Engineer: The target is the Abi family protein from Lactobacillus: MEHHLSYEEQLLFFKERGMQGIEPDTADFEKQLNTLKIIGYYKLKQYSYTFWNRKSLKYEEIQFNDLVKRYYRDQQLKQEIFQAIGDIETALNNEISYILGKKDPYLYLDFKHGVKVKGEINI

The starting minibinder is: SEFLRILRSLQAEAEALDRRARRLFEENNVSDETREEIESEIDDLRARLAEEVEEEEERERRRRRRRRRR

Predicted structure:
């Protein structure tokens, strides 16, 4: 259902359900529409779940702009953690390549070009 | 062996990263979606490292058996 709504309708749907800080005919509203286009309705809905009151069927104590801040903060945290994962993976891949290069330079070249060669690796 | 020591060091780094991530989730009230995505990636890394450690431990056991036969 929400998939078939315009961006304006999607934003007003959050307002109808009690999300604060959404006021038509403001410059802030236009920024919020652009933000919605960038992030996506379903992503913001997922981030809004914590503020949903199942008894009142309304959002409680959440401003749209604060929801957006939560999203970007989460993205920054995710980027930092994924960088740390990548550093560990890079170190691991380098050690594997070093070991393979010592045993079989031809196998090392195949690995470097993304070609997997079935073979026994002994260290 | 040097390779096994390096693998265990990387495994320790992955475990420390897991602990750091869990603290950050609590301190920042991170969304369930973001938490699950990060946890999945850390778990995949941990699983890969565990596999590499196990494989290298098996190679070490085979090398010891060969040396005893010589």
């Amino acid at each position: 259902m929400e998939h078939h709504l315009s961006y304006e309708e999607q934003l007003l749907f959050f307002k109808e359900r009690g999300m604060q800080g959404i006021e038509p005919d403001t410059a802030d509203f236009e920024k919020q529409l652009n933000t919605l286009k960038i992030i996506g309705y379903y992503k913001l809905k997922q981030y809004s779940y914590t503020f949903w009151n199942r008894k009142s069927l309304k959002y409680e104590e959440i401003q749209f702009n604060d929801l957006v801040k939560r999203y970007y903060r989460d993205q920054q945290l995710k980027q930092e953690i994924f960088q740390a994962i990548g550093d560990i993976e890079t170190a691991l891949n380098n050690e594997i390549s070093y070991i393979l290069g010592k045993k079989d330079p031809y196998l090392y070249l195949d690995f470097k070009h993304g070609v997997k060669v079935k073979g026994e690796i002994n260290i | 062996s040097e390779f096994l020591r390096i693998l265990r060091s990387l495994q320790a780094e992955a475990e420390a990263l897991d602990r750091r991530a869990r603290r950050l989730f609590e301190e920042n009230n991170v969304s369930d979606e973001t938490r699950e995505e990060i946890e999945s990636e850390i778990d995949d890394l941990r699983a890969r490292l565990a596999e590499e450690v196990e494989e290298e431990e098996e190679r070490e056991r085979r090398r010891r058996r060969r040396r005893r036969r010589r």

Analyst: Every structure and change in binding here is computed by a model that scores predicted interfaces, not measured.

Engineer: What does L24K/E41R do to the binder?

Analyst: It ranks higher and becomes the baseline. K24 in helix 1 still rests against target L77, and R41 in helix 2 against target F82, plausibly because both have long nonpolar stems. Binder F25 and I38 also reach L77, while I38 leaves F82. Neither mutation can be credited alone.

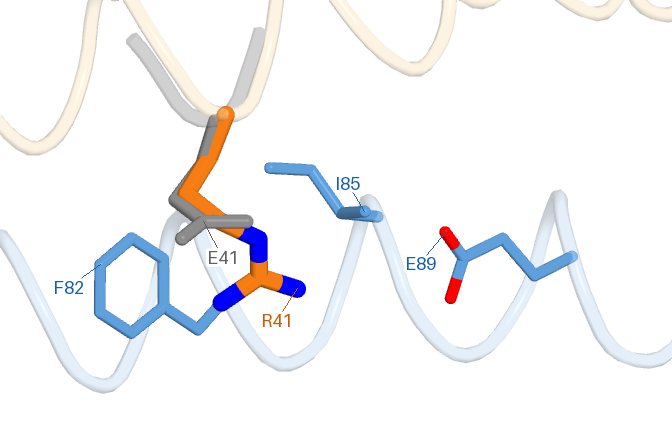
E41R beside target F82, I85 and E89, with the old side chain gray, the new one orange and target residues blue. Only one of the repeated predictions is pictured each time, with dashes for its possible hydrogen bonds; the discussion ignores those that don't recur across predictions.

Engineer: What about S31R/I38M/L49R on that baseline?

Analyst: That mutant is predicted to bind far more weakly, so it is dropped. In the binder's loop, R31 loses serine's side-chain hydrogen bonds to target Y47 and D74. M38 trades target L77 for F82, and R49 brings a charge near the target's hydrophobic I88 and L92. The whole binder also shifts, making the blame hard to divide.

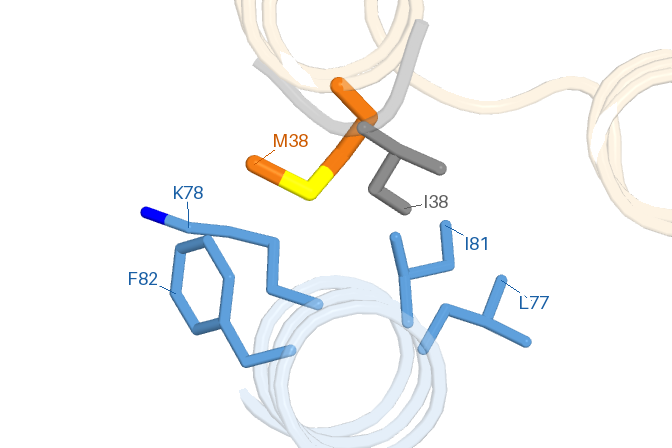
I38M among target L77, K78, I81 and F82.

Engineer: How does F25G/I42L/L49F compare?

Analyst: It ranks about the same, and the baseline stays. G25 largely lets go of target L77 and L42 loses target I81, while the larger F49 settles against target I88 and L92. Lost and gained packing may cancel.

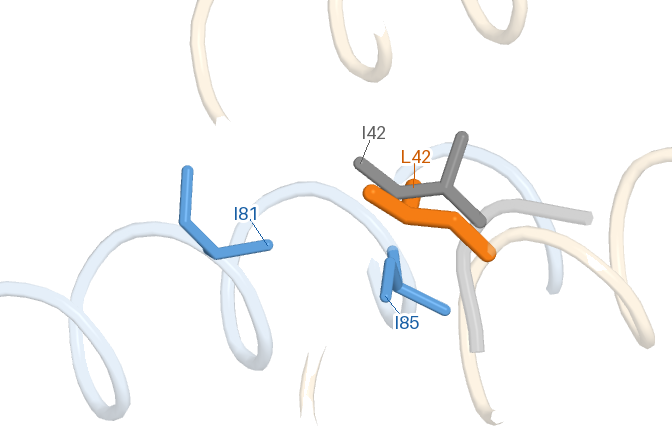
I42L next to target I81 and I85.

Engineer: And S31D alone?

Analyst: It is expected to help and is carried forward. Aspartate keeps the packing against target Y47 and the backbone hydrogen bond to target D74, but exchanges serine's side-chain bonds for one to target Q46. That new partner may explain the gain, even though binder T34 loses its hold on D74.

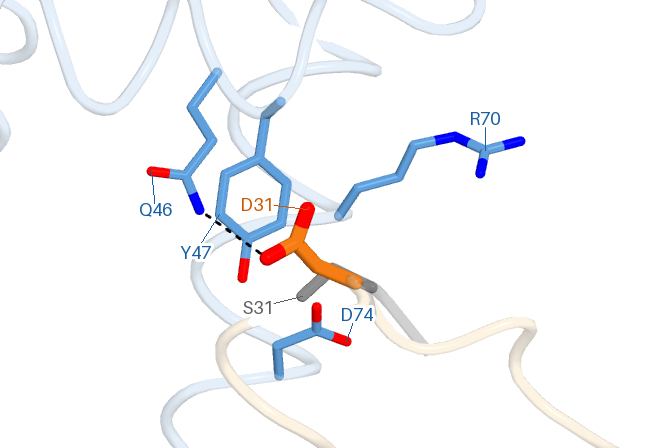
S31D with target Q46, Y47, R70 and D74.

Engineer: What happens on adding N29D/V30H/E55A?

Analyst: The mutant is superior by the score and becomes the baseline. N29 only grazes target R73, whereas D29 bonds to it through the backbone and forms a salt bridge with target R70. H30 replaces valine's simple contact with target D74 by a hydrogen bond and lies against target R73 and L77. Position 55 has no lasting contact either way, so the loop's fit to this charged patch is the likelier cause, though no mutation is isolated.

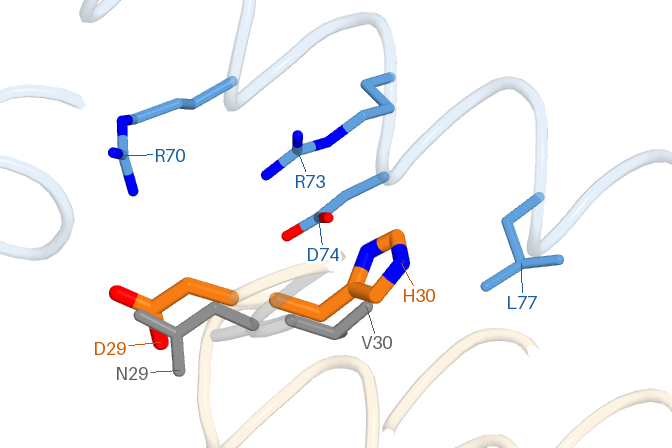
V30H and N29D near target R70, R73, D74 and L77.

Engineer: Where does N28Q/D31N/I38Q land?

Analyst: Far lower in the ranking, so it is set aside. Q28 loses the hydrogen bond to target R73, and N31 the one to target Q46. Q38 puts a polar amide against target I81 and no longer reaches L77. The salt bridges from binder E33 and E37 also go, so the damage is probably shared.

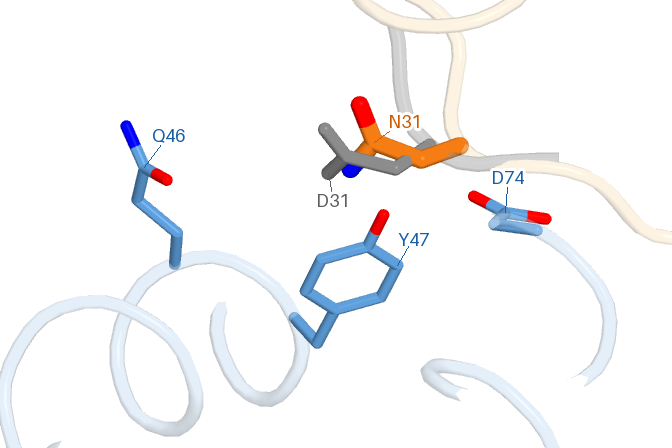
D31N beside target Q46, Y47 and D74.

Engineer: What does E33N do?

Analyst: It is expected to hurt, and E33 stays. Early in helix 2, this glutamate forms a salt bridge with target K43 and a hydrogen bond with target Q46. The shorter, neutral asparagine merely touches Q46, which suggests that charge, reach or both matter.

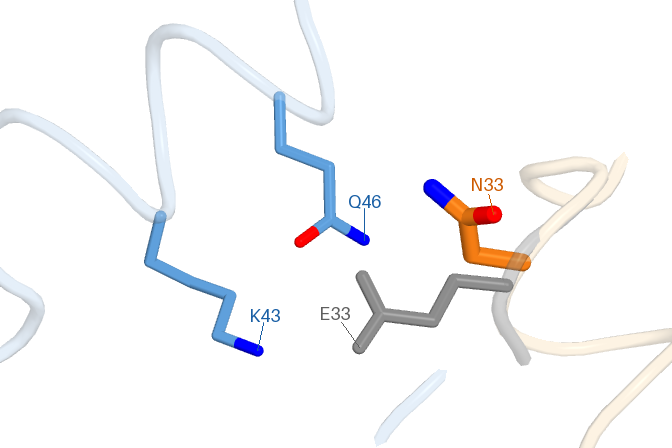
E33N with target K43 and Q46.

Engineer: And I6V, in helix 1?

Analyst: Predicted binding is essentially unchanged, so the baseline keeps I6. Both side chains lean on target E95, and isoleucine's extra carbon seems to add little.

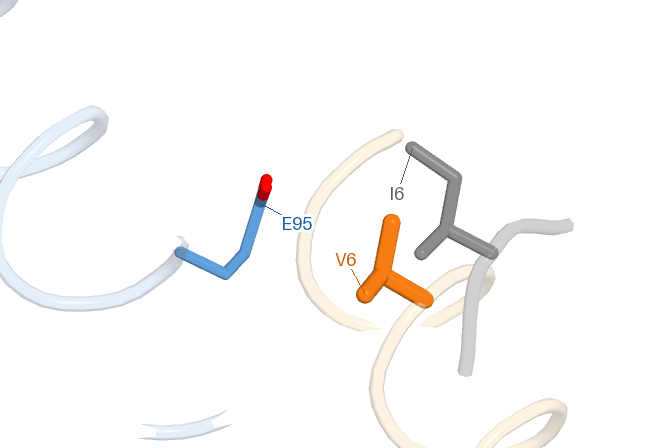
I6V next to target E95.

Engineer: How does L10F/R20G/R41S fare?

Analyst: It is about level by the score and is not adopted. F10 covers the same hydrophobic patch as leucine, target I88, A91 and L92. G20 gives up only glancing contacts, and S41 still meets target F82. Arginine at 41 therefore looks dispensable, at least in this combination.

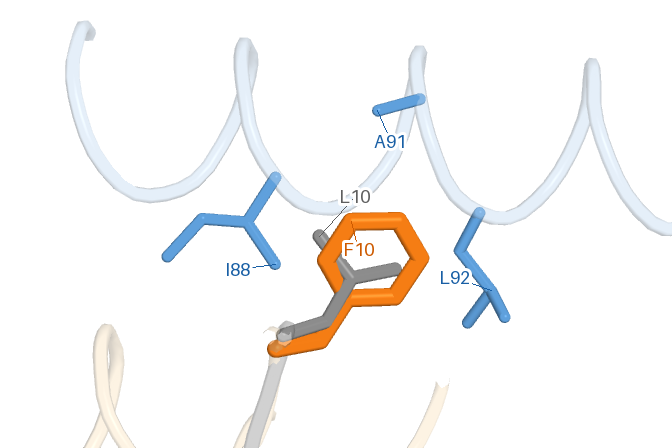
L10F among target I88, A91 and L92.

Engineer: What is the prediction for D31V/E33H?

Analyst: This is expected to be a weaker binder, so the baseline holds. V31 retains the contacts with target Y47 and D74, but its side chain cannot hydrogen bond to Q46. H33 loses both target K43 and Q46. That fits the E33N result, although either mutation could contribute.

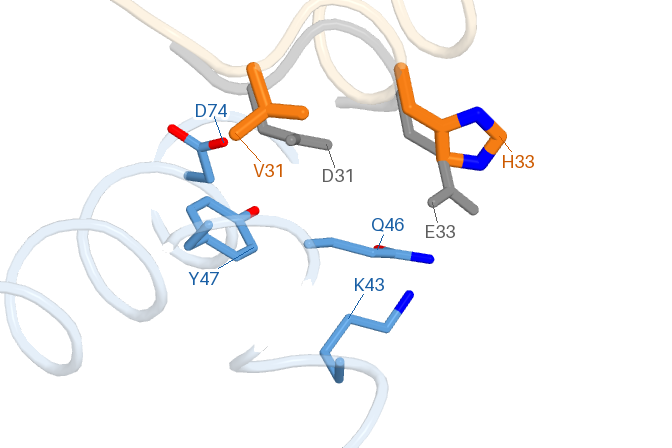
D31V and E33H with target K43, Q46, Y47 and D74.

Engineer: And K24Q/E33R/I42F?

Analyst: It is inferior by the score and is left behind. Q24 keeps target L77, and F42 adds target I85 to its contact with I81. R33 reverses the charge, losing the bridge to target K43 and the hydrogen bond to Q46. That loss plausibly outweighs the additions, including a salt bridge from binder R41 to target E89.

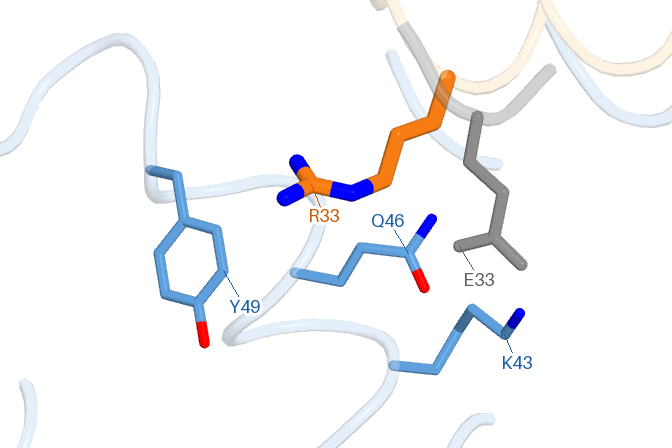
E33R near target K43, Q46 and Y49.

Engineer: What comes of F3M/E33N/T34Y?

Analyst: Much weaker binding is predicted, and none of it is kept. M3 preserves phenylalanine's contacts with target E95 and I99. N33 again forfeits target K43, while Y34 replaces threonine's hydrogen bonds to target Y47 and D74 with one to the D74 backbone. The drop exceeds that of E33N alone, which makes the bulky tyrosine a suspect.

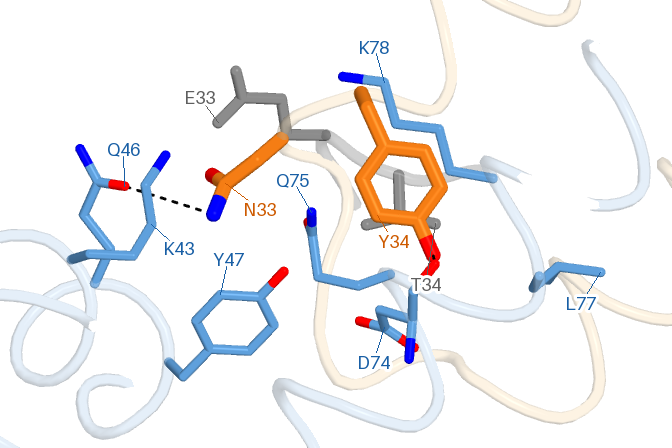
T34Y and E33N with target K43, Q46, Y47, D74 and K78.

Engineer: How about L17V?

Analyst: The ranking hardly moves, and L17 remains. Leucine spans target I81, A84 and I85 from helix 1, while valine reaches only I81. The contacts do not explain why that loss is tolerated.

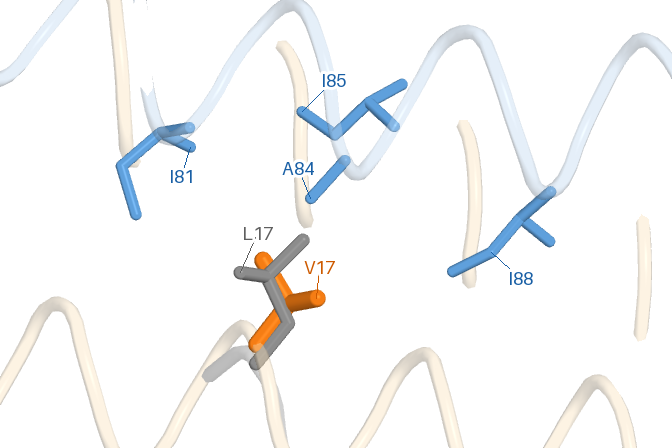
L17V beside target I81, A84, I85 and I88.

Engineer: What does T34Y do by itself?

Analyst: It ranks far lower, so threonine stays. Tyrosine loses the hydrogen bonds to target Y47 and D74 and lies against K78 and F82. The binder's loop suffers too: D29 loses its bridge to target R70, and N28 and H30 their packing against R73. The ring is probably too large for a site that suits a small hydroxyl side chain.

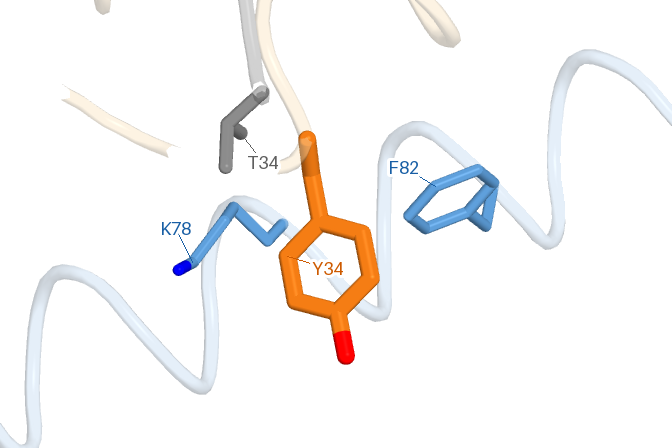
T34Y near target K78 and F82, with the old binder laid onto the new pose.

Engineer: And F3D/I38M?

Analyst: The pair is expected to hurt badly and is discarded. D3 gains a salt bridge with target K102, but puts a negative charge beside target E95 and the hydrophobic I99. M38 again swaps target L77 for F82. Both mutants containing I38M fall far, though neither separates it from its companions.

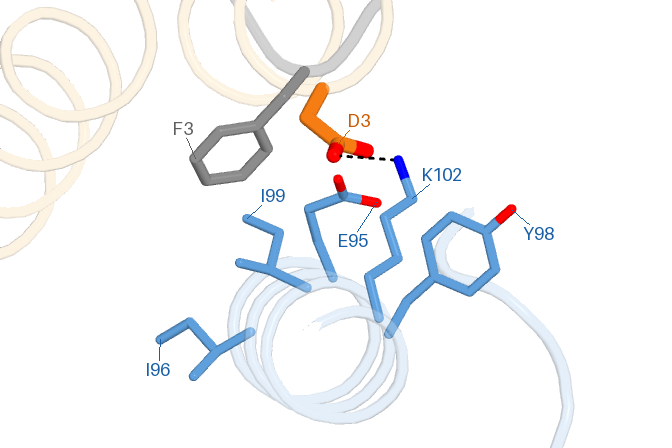
F3D among target E95, I96, Y98, I99 and K102.

Engineer: How does R20E/N28D/H30G compare?

Analyst: It is predicted to bind more weakly, leaving the baseline as it is. E20 sheds only faint contacts, and D28 turns a hydrogen bond with target R73 into a salt bridge. G30, however, loses histidine's bond to target D74 and its packing against R73 and L77. Binder D29 and D31 also lose their links to target R70 and Q46, perhaps because glycine loosens the loop.

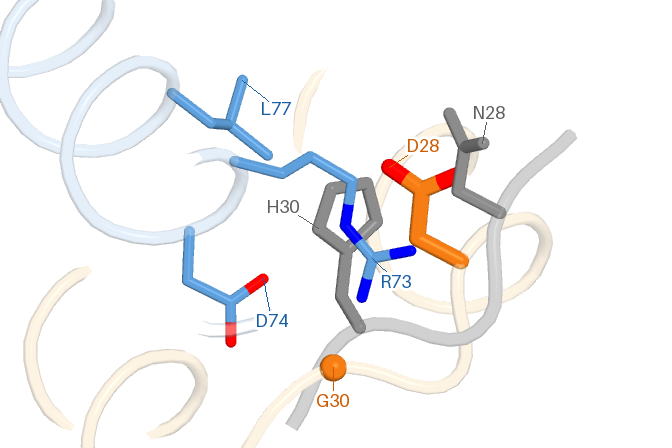
H30G and N28D with target R73, D74 and L77.

Engineer: What about D31Y?

Analyst: By the score it is inferior, so D31 stays. Tyrosine spreads over target Q46, Y47 and Y49 and removes the like-charge pairing with target D74. But binder positions 31 and 33 both lose their hydrogen bonds to Q46, which appear to be worth more than the added packing.

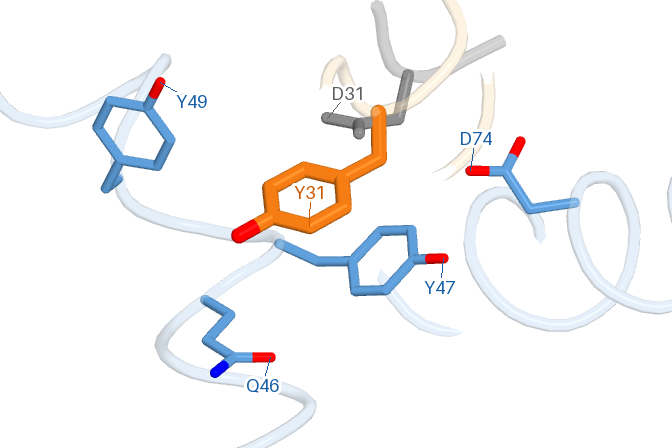
D31Y beside target Q46, Y47, Y49 and D74.

Engineer: Which design is best overall?

Analyst: The one carrying L24K/N29D/V30H/S31D/E41R/E55A. It ranks far higher than the start, and its interface is predicted with confidence.

Its sequence is: SEFLRILRSLQAEAEALDRRARRKFEENDHDDETREEIESRIDDLRARLAEEVEAEEERERRRRRRRRRR

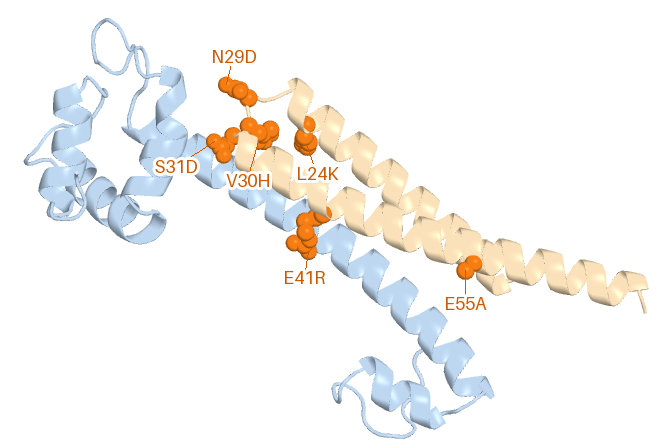
The final complex, with the target pale blue, the binder pale orange and side chains that differ from the start as orange spheres.

Engineer: What does this target want from a binder?

Analyst: The predictions favor a closely matched polar network around the binder's loop and the start of helix 2. That means an acid at 29 for target R70, histidine at 30 for target R73, D74 and L77, and aspartate at 31 for target Q46. Glutamate at 33 pairs with target K43, and a small threonine at 34 bonds to target Y47 and D74. Single mutations support the choices at 31, 33 and 34, while those at 29 and 30 rest on combinations.

Along the helices, the favored design lays hydrophobic F3, L10, L17, I38, I42, L45 and L49 against the target's nonpolar strip from L77 to I99. Several nonpolar swaps, at binder positions 6, 10, 17, 42 and 49, appear in mutants with no predicted gain or loss.

The predictions argue against bulk at 34, removing the acid at 33, or trading the hydrogen bond at 31 for packing. Less certainly, they also disfavor glycine at 30, methionine or glutamine at 38, an acid at 3 and arginine at 49.